User: The target is the acid stress chaperone HdeA from Bradyrhizobium: MKLKTMLAAALCSIAAAANAAPRGTSIADAAQLHQEYTDVVIASEQCPGVTLDFKKWDGEVRKLGGPGVLKAFDVSEQGGAWRDKRYDEFKANPAKQCADAFETYGPKGMGLLQRK

The starting design is an 80-residue minibinder: SDLDDYSLEELIEPVEYLIDIIRAQLKKGSSKAYRLAKALIRILIKVAAKALEKADEETREEILKAVEEVLEEYEEAVAA

Backbone model:
């Protein structure tokens, strides 16, 4: 049995389960999660000595009914604009942006980022 | 983080969604989209490596093929 067939079946099952989840996900909550997802990934790339806690991050991705919400925002103009803005802000003031990201997402915040 | 707690079935889900969101960034086609795709690829490689440790021979081959395909897509997009 081919992995692509298994992956397609798993994606269909996961998407159906996520869509059937009892969470009331608003568009505002989904956009905020997508912004947090974007920030954390950028910080894990751009900030020295900072790494992603994948298990906690995966848990956050699943809170809004799974990855379908992230995919929808990734292809949207709104999600693209946020990504571009954040990269520009990290380029303009990396020390401030890394400190702010670690305060928000690190151990004293959401716990999605850790020091190496 | 410690991925050892995940079963193979639990690891396949993030392998799939990471590939999907990487592809979404590649479709956008900007340099910043490619930067984010590259960061996601690094995460994908860590998750996929753990899945390969747990997979049987057939599943391992399919995981490798899926990851290789998205890496090739990334390289082609960046080269263009």
């Amino acid at each position: 049995m081919k992995l692509k067939t298994m992956l397609a079946a798993a994606l269909c099952s996961i998407a159906a389960a996520a869509n059937a989840a009892p969470r009331g996900t608003s568009i505002a909550d989904a956009a905020q999660l997508h912004q947090e997802y974007t920030d954390v990934v950028i910080a894990s790339e751009q900030c020295p000595g900072v790494t992603l806690d994948f298990k906690k991050w995966d848990g956050e991705v699943r809170k809004l009914g799974g990855p379908g919400v992230l995919k929808a925002f990734d292809v949207s103009e709104q999600g693209g604009a946020w990504r571009d803005k954040r990269y520009d802000e990290f380029k303009a003031n990396p020390a401030k942006q890394c400190a702010d990201a670690f305060e928000t997402y690190g151990p004293k915040g959401m716990g999605l980022l850790q020091r190496k | 983080s410690d991925l050892d707690d995940y079963s193979l079935e639990e690891l396949i889900e993030p392998v799939e969604y990471l590939i999907d969101i990487i592809r979404a960034q590649l479709k956008k086609g900007s340099s910043k989209a490619y930067r984010l795709a590259k960061a996601l690829i690094r995460i994908l490689i860590k998750v996929a490596a753990k899945a390969l440790e747990k997979a049987d021979e057939e599943t391992r081959e399919e995981i490798l093929k899926a990851v290789e395909e998205v890496l090739e897509e990334y390289e082609e997009a960046v080269a263009a």

Where do they meet?

Advisor: The binder's opening loop and first two helices cover a mostly helical site. The target offers hydrophobic surface at Val41, Phe54, Trp57 and Tyr87, alongside charged residues such as Glu45, Asp58 and Lys71. All structures and binding outcomes here are computed, not measured.

User: Does changing the binder's arginine 35 to serine reduce binding?

Advisor: No, predicted binding increases, and this mutant becomes the working design. Both residues lie against target Tyr87 from helix 2, but Ser35 adds a backbone hydrogen bond to it. The smaller side chain may let the helix settle closer.

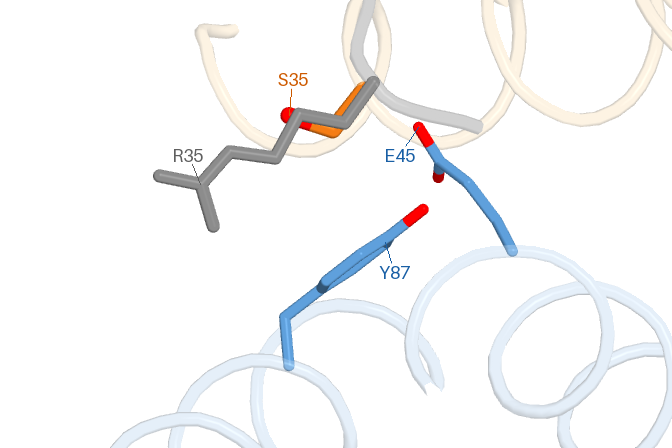
Arginine 35 to serine, with the old side chain gray, the new one orange, and target Glu45 and Tyr87 blue. Dashes in these pictures mark polar contacts in a single prediction; only those that persist from model to model count as bonds in the text.

User: Does tyrosine 17 to leucine, with alanine 33 to glycine, weaken or strengthen the grip?

Advisor: It greatly weakens the predicted grip, and no reliable pose emerges. In helix 1, Tyr17 touches target Trp57, Val61 and Pro67 and hydrogen-bonds to Asp58. Leucine cannot make that bond, while glycine may loosen helix 2, so either change could be responsible.

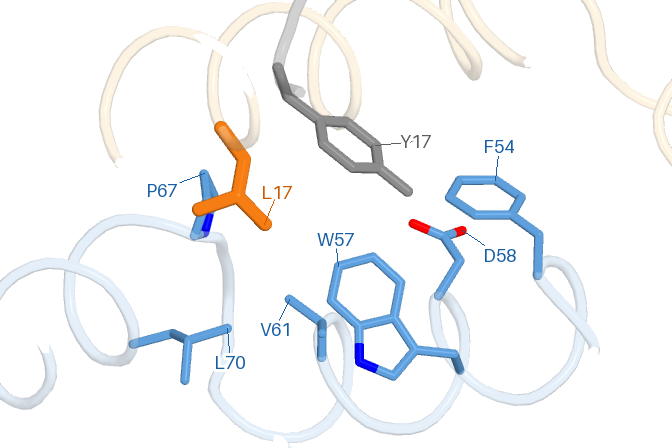
Tyrosine 17 to leucine, near target Trp57, Asp58, Val61 and Pro67.

User: Which direction does binding move with proline 14 to alanine and alanine 66 to lysine?

Advisor: Sharply downward, in the prediction. Binder position 14 still touches target Phe54, and position 66, in helix 3, has no lasting target contact either way. The contacts don't explain the drop.

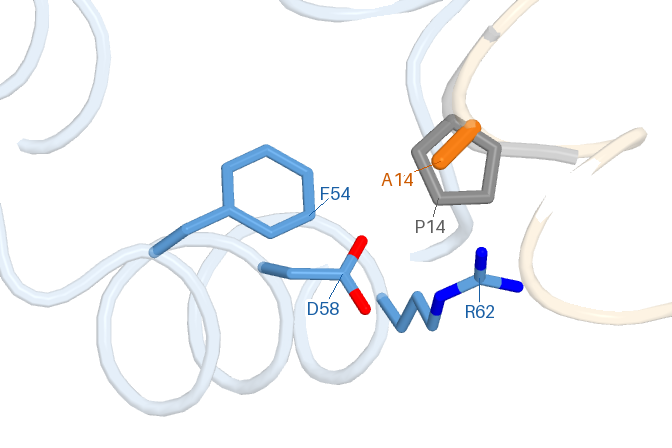
Proline 14 to alanine, near target Phe54, Asp58 and Arg62.

User: Briefly: alanine 39 to valine and binding?

Advisor: It badly impairs predicted binding, leaving no trustworthy pose. Binder Ala39 rests against target Glu45, where a branched side chain may not fit.

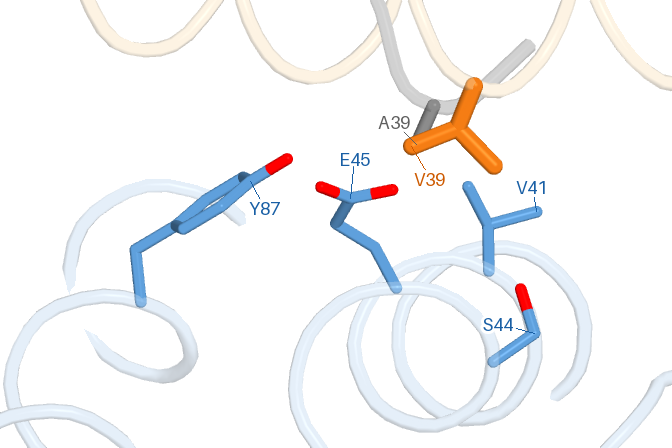
Alanine 39 to valine, near target Val41, Ser44 and Glu45.

User: Stronger or weaker: alanine 24 to arginine, alanine 33 to leucine and glutamate 62 to aspartate?

Advisor: Much weaker, as modelled, with no dependable placement. The two alanines only graze the target, Ala24 at Lys71 and Val75, and Ala33 at Arg83, while binder Glu62 touches target Leu3. Replacing the alanines may crowd the interface, but no change is isolated.

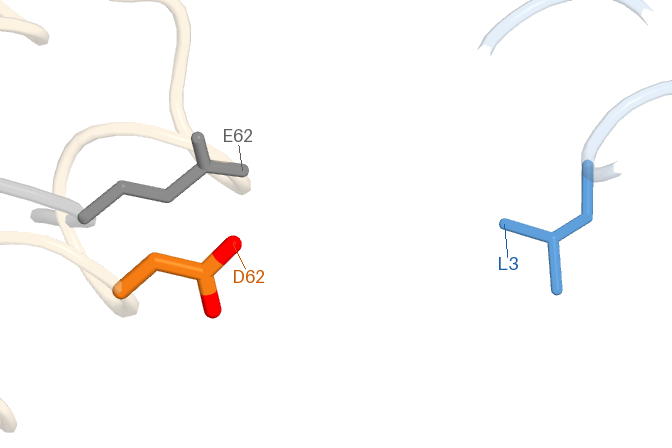
Glutamate 62 to aspartate, near target Leu3.

User: Is it true that serine 35 to arginine and alanine 39 to glycine leave binding unaffected?

Advisor: No, binding is predicted to drop. Binder Arg35 gains a hydrogen bond to target Gln46 but loses the backbone bond to Tyr87, and binder Gly39 hardly reaches target Glu45. Undoing the earlier serine change could explain this, so glycine's own effect is unclear.

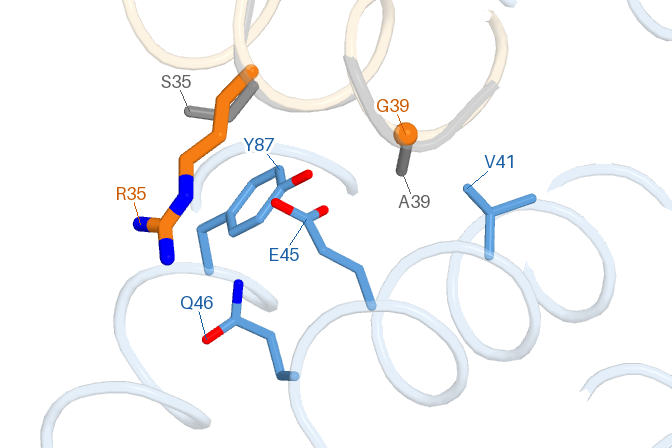
Serine 35 to arginine and alanine 39 to glycine, near target Glu45, Gln46 and Tyr87.

User: Does glutamate 16 to alanine reduce binding?

Advisor: No, predicted binding holds. Binder Glu16 brushes target Leu3 and Lys4, whereas alanine meets target Leu7 and Leu11. These contacts near the target's N-terminus bring no clear benefit, so the working design keeps glutamate.

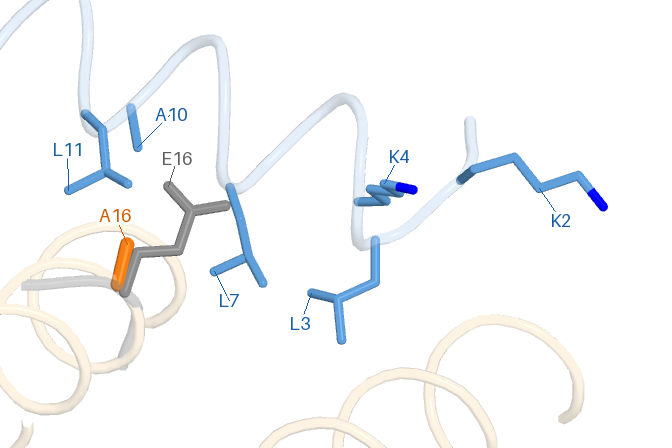
Glutamate 16 to alanine, near target Leu3, Lys4, Leu7 and Leu11.

User: Do lysine 38 to arginine and tyrosine 74 to histidine weaken or strengthen the grip?

Advisor: They strengthen the modelled grip, and both join the working design. In helix 2, Lys38 scarcely reaches target Glu45, while arginine's guanidinium forms a salt bridge with it. Binder position 74 stays off the interface, making the bridge the likelier cause, though contacts also shift elsewhere and neither change is tested alone.

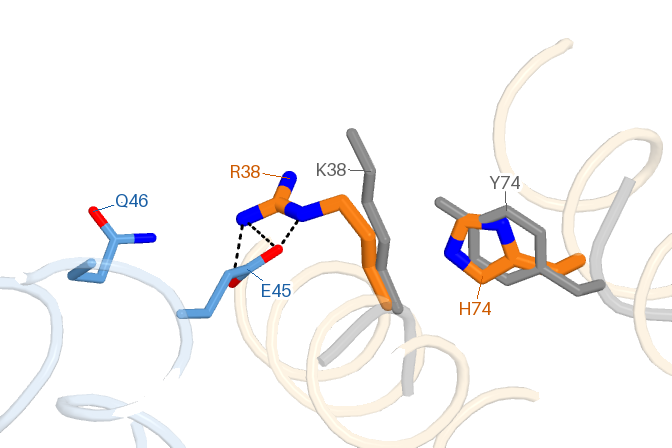
Lysine 38 to arginine and tyrosine 74 to histidine, with target Glu45 and Gln46.

User: Which way does binding move with glutamate 13 to alanine, proline 14 to valine and leucine 40 to glycine?

Advisor: Steeply downward by prediction, with no convincing pose. The mutant gives up binder Glu13's salt bridge to target Arg62, alters a contact with target Phe54, and removes the leucine covering target Tyr37 and Val41. Glycine could leave a cavity, but the effects cannot be separated.

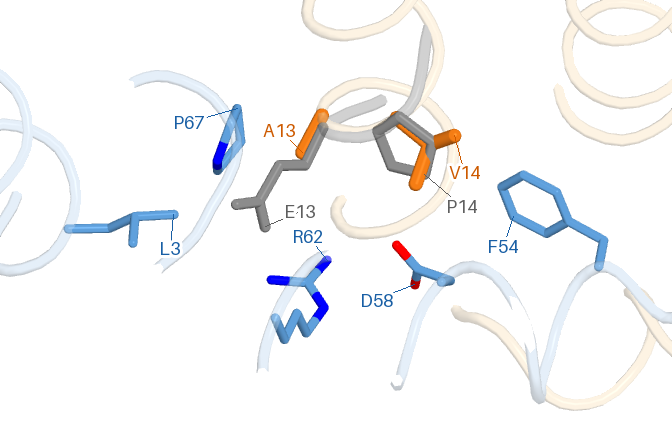
Glutamate 13 to alanine and proline 14 to valine, overlaid on the earlier pose near target Phe54 and Arg62.

User: Briefly: leucine 3 to tryptophan, aspartate 5 to glutamate and isoleucine 43 to valine?

Advisor: They severely impair computed binding. In the binder's loop, position 3 moves from target Phe54 to Lys55, and position 5 loses its salt bridge to that lysine. In helix 2, the shorter Val43 keeps target Leu52 and Phe54 but loses Val41. Any of these losses may contribute.

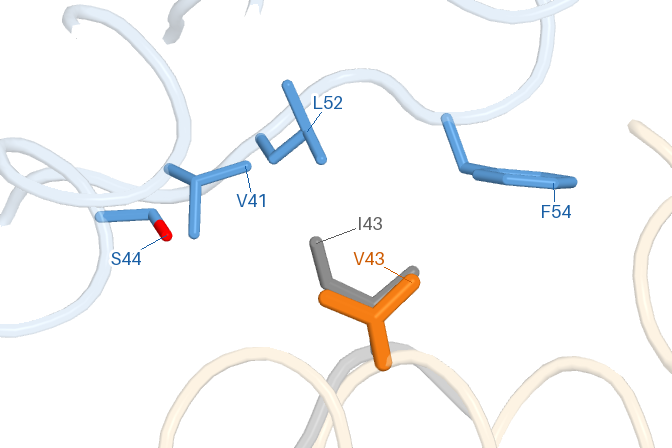
Isoleucine 43 to valine, near target Val41, Leu52 and Phe54.

User: Stronger or weaker: tyrosine 6 to histidine, alanine 24 to glycine and alanine 33 to leucine?

Advisor: Far weaker in the prediction, and the pose is uncertain. Binder Tyr6 lies against target Phe54 and Lys55 and hydrogen-bonds to Asp58, which histidine may not reach. Glycine removes the methyl touching target Lys71. Binder Leu33 again accompanies a large loss, but never appears alone.

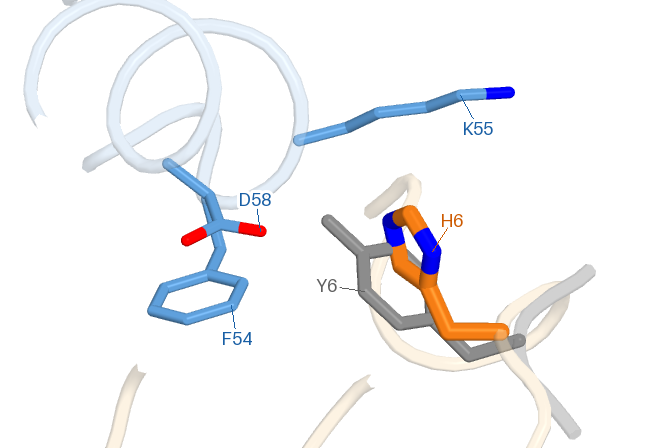
Tyrosine 6 to histidine, overlaid on the earlier pose near target Phe54, Lys55 and Asp58.

User: Is it true that leucine 36 to phenylalanine leaves binding unaffected?

Advisor: No, predicted binding rises, and the working design takes Phe36. From helix 2, it keeps leucine's contacts with target Val41, Arg83 and Tyr87 and adds Tyr37, Thr38 and Ile42. The broad ring seems to fill a largely hydrophobic hollow more completely.

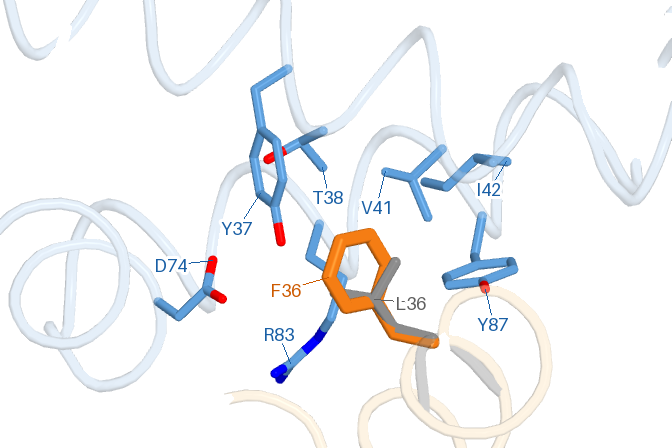
Leucine 36 to phenylalanine, among target Tyr37, Thr38, Val41, Ile42, Arg83 and Tyr87.

User: Do proline 14 to lysine, isoleucine 21 to leucine and lysine 46 to arginine reduce binding?

Advisor: No, they increase predicted binding, and all three are kept. Binder Lys14 retains the contact with target Phe54 and adds a salt bridge to Asp58, although it sits near target Arg62, whose bridge to binder Glu13 disappears. Binder position 21 still touches target Leu70 and Lys71, and position 46 moves its hydrogen bond from target Thr51 to the Leu52 backbone. The new bridge may help, but the gain belongs to the set.

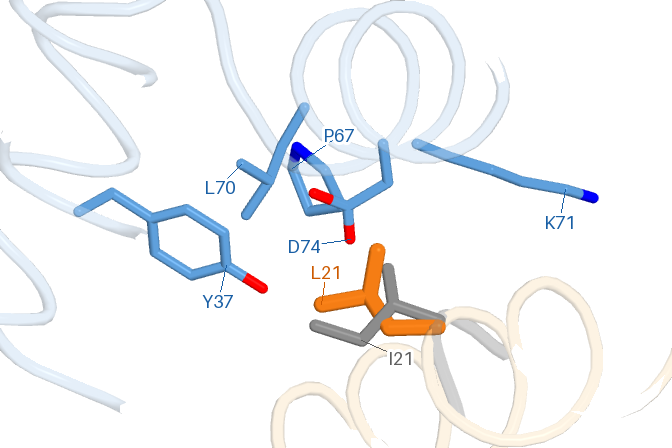
Isoleucine 21 to leucine, near target Tyr37, Leu70 and Lys71.

User: Do lysine 28 to histidine, arginine 42 to leucine and isoleucine 43 to glutamate weaken or strengthen the grip?

Advisor: They weaken the predicted grip drastically. Binder position 28 shifts its hydrogen bond along the target backbone from Val75 to Asp74, and position 42 loses its hold on target Glu45. Binder Glu43 touches target Leu52 instead of Val41 and Phe54, and a charge on this greasy patch is probably costly.

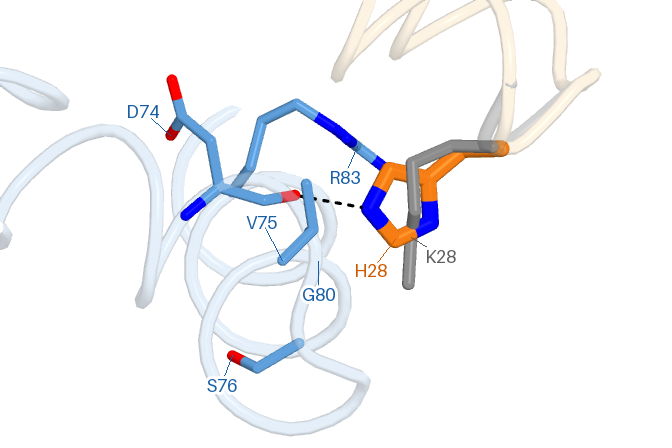
Lysine 28 to histidine, with the earlier binder overlaid on the new pose, near target Asp74 and Val75.

User: Which direction does binding move with lysine 14 to methionine and aspartate 20 to lysine?

Advisor: Downward, as computed. Helix 1 loses two salt bridges, from Lys14 to target Asp58 and from Asp20 to target Lys71, and both replacements make only faint contact. This suggests that complementary charge matters at one or both spots.

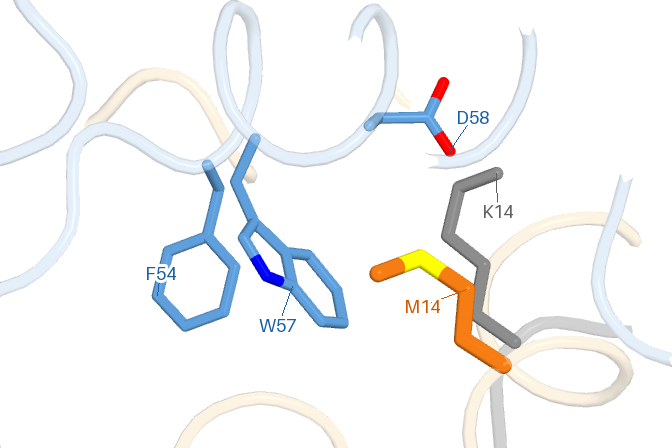
Lysine 14 to methionine, near target Phe54, Trp57 and Asp58.

User: Briefly: leucine 3 to isoleucine and binding?

Advisor: Essentially no predicted effect. Either side chain rests on target Phe54, so the loop appears to tolerate both shapes. The working design keeps leucine.

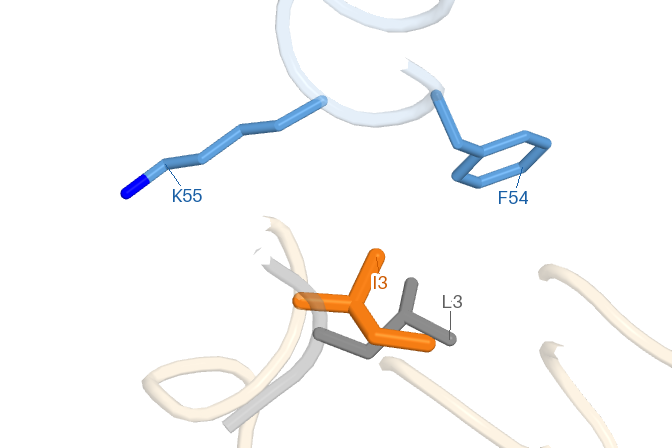
Leucine 3 to isoleucine, near target Phe54 and Lys55.

User: Which design is best overall?

Advisor: The working design, predicted to bind far better than the start: SDLDDYSLEELIEKVEYLIDLIRAQLKKGSSKAYSFARALIRILIRVAAKALEKADEETREEILKAVEEVLEEHEEAVAA

It carries Lys14, Leu21, Ser35, Phe36, Arg38, Arg46 and His74, and its interface is modelled with confidence.

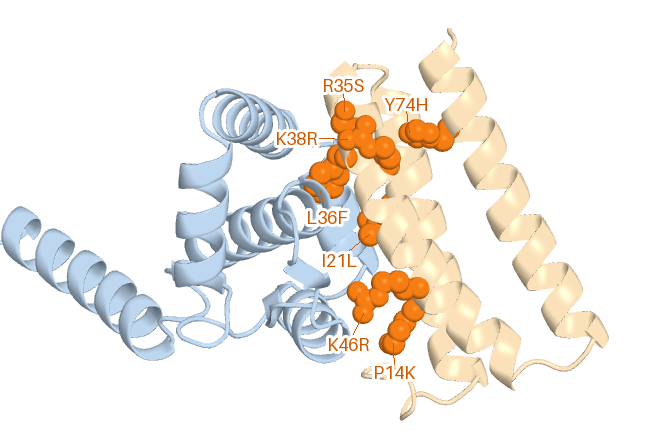
The final complex, with the target pale blue, the binder pale orange and the changed side chains as orange spheres.

User: What does this target want from a binder?

Advisor: The predictions most clearly favor an aromatic ring at binder position 36 and a small serine at 35, both against target Tyr87. Grouped changes also point to positive side chains at 14 and 38, facing target Asp58 and Glu45, and a negative one at 20, facing target Lys71. They support keeping binder Tyr6 and Tyr17 bonded to target Asp58, with aliphatic residues at 3, 40 and 43 covering target Phe54 and Val41.

The predictions disfavor valine in place of binder Ala39 and, less certainly, bulk at 24 or 33, glycine in the contacting helices, and charge at 43.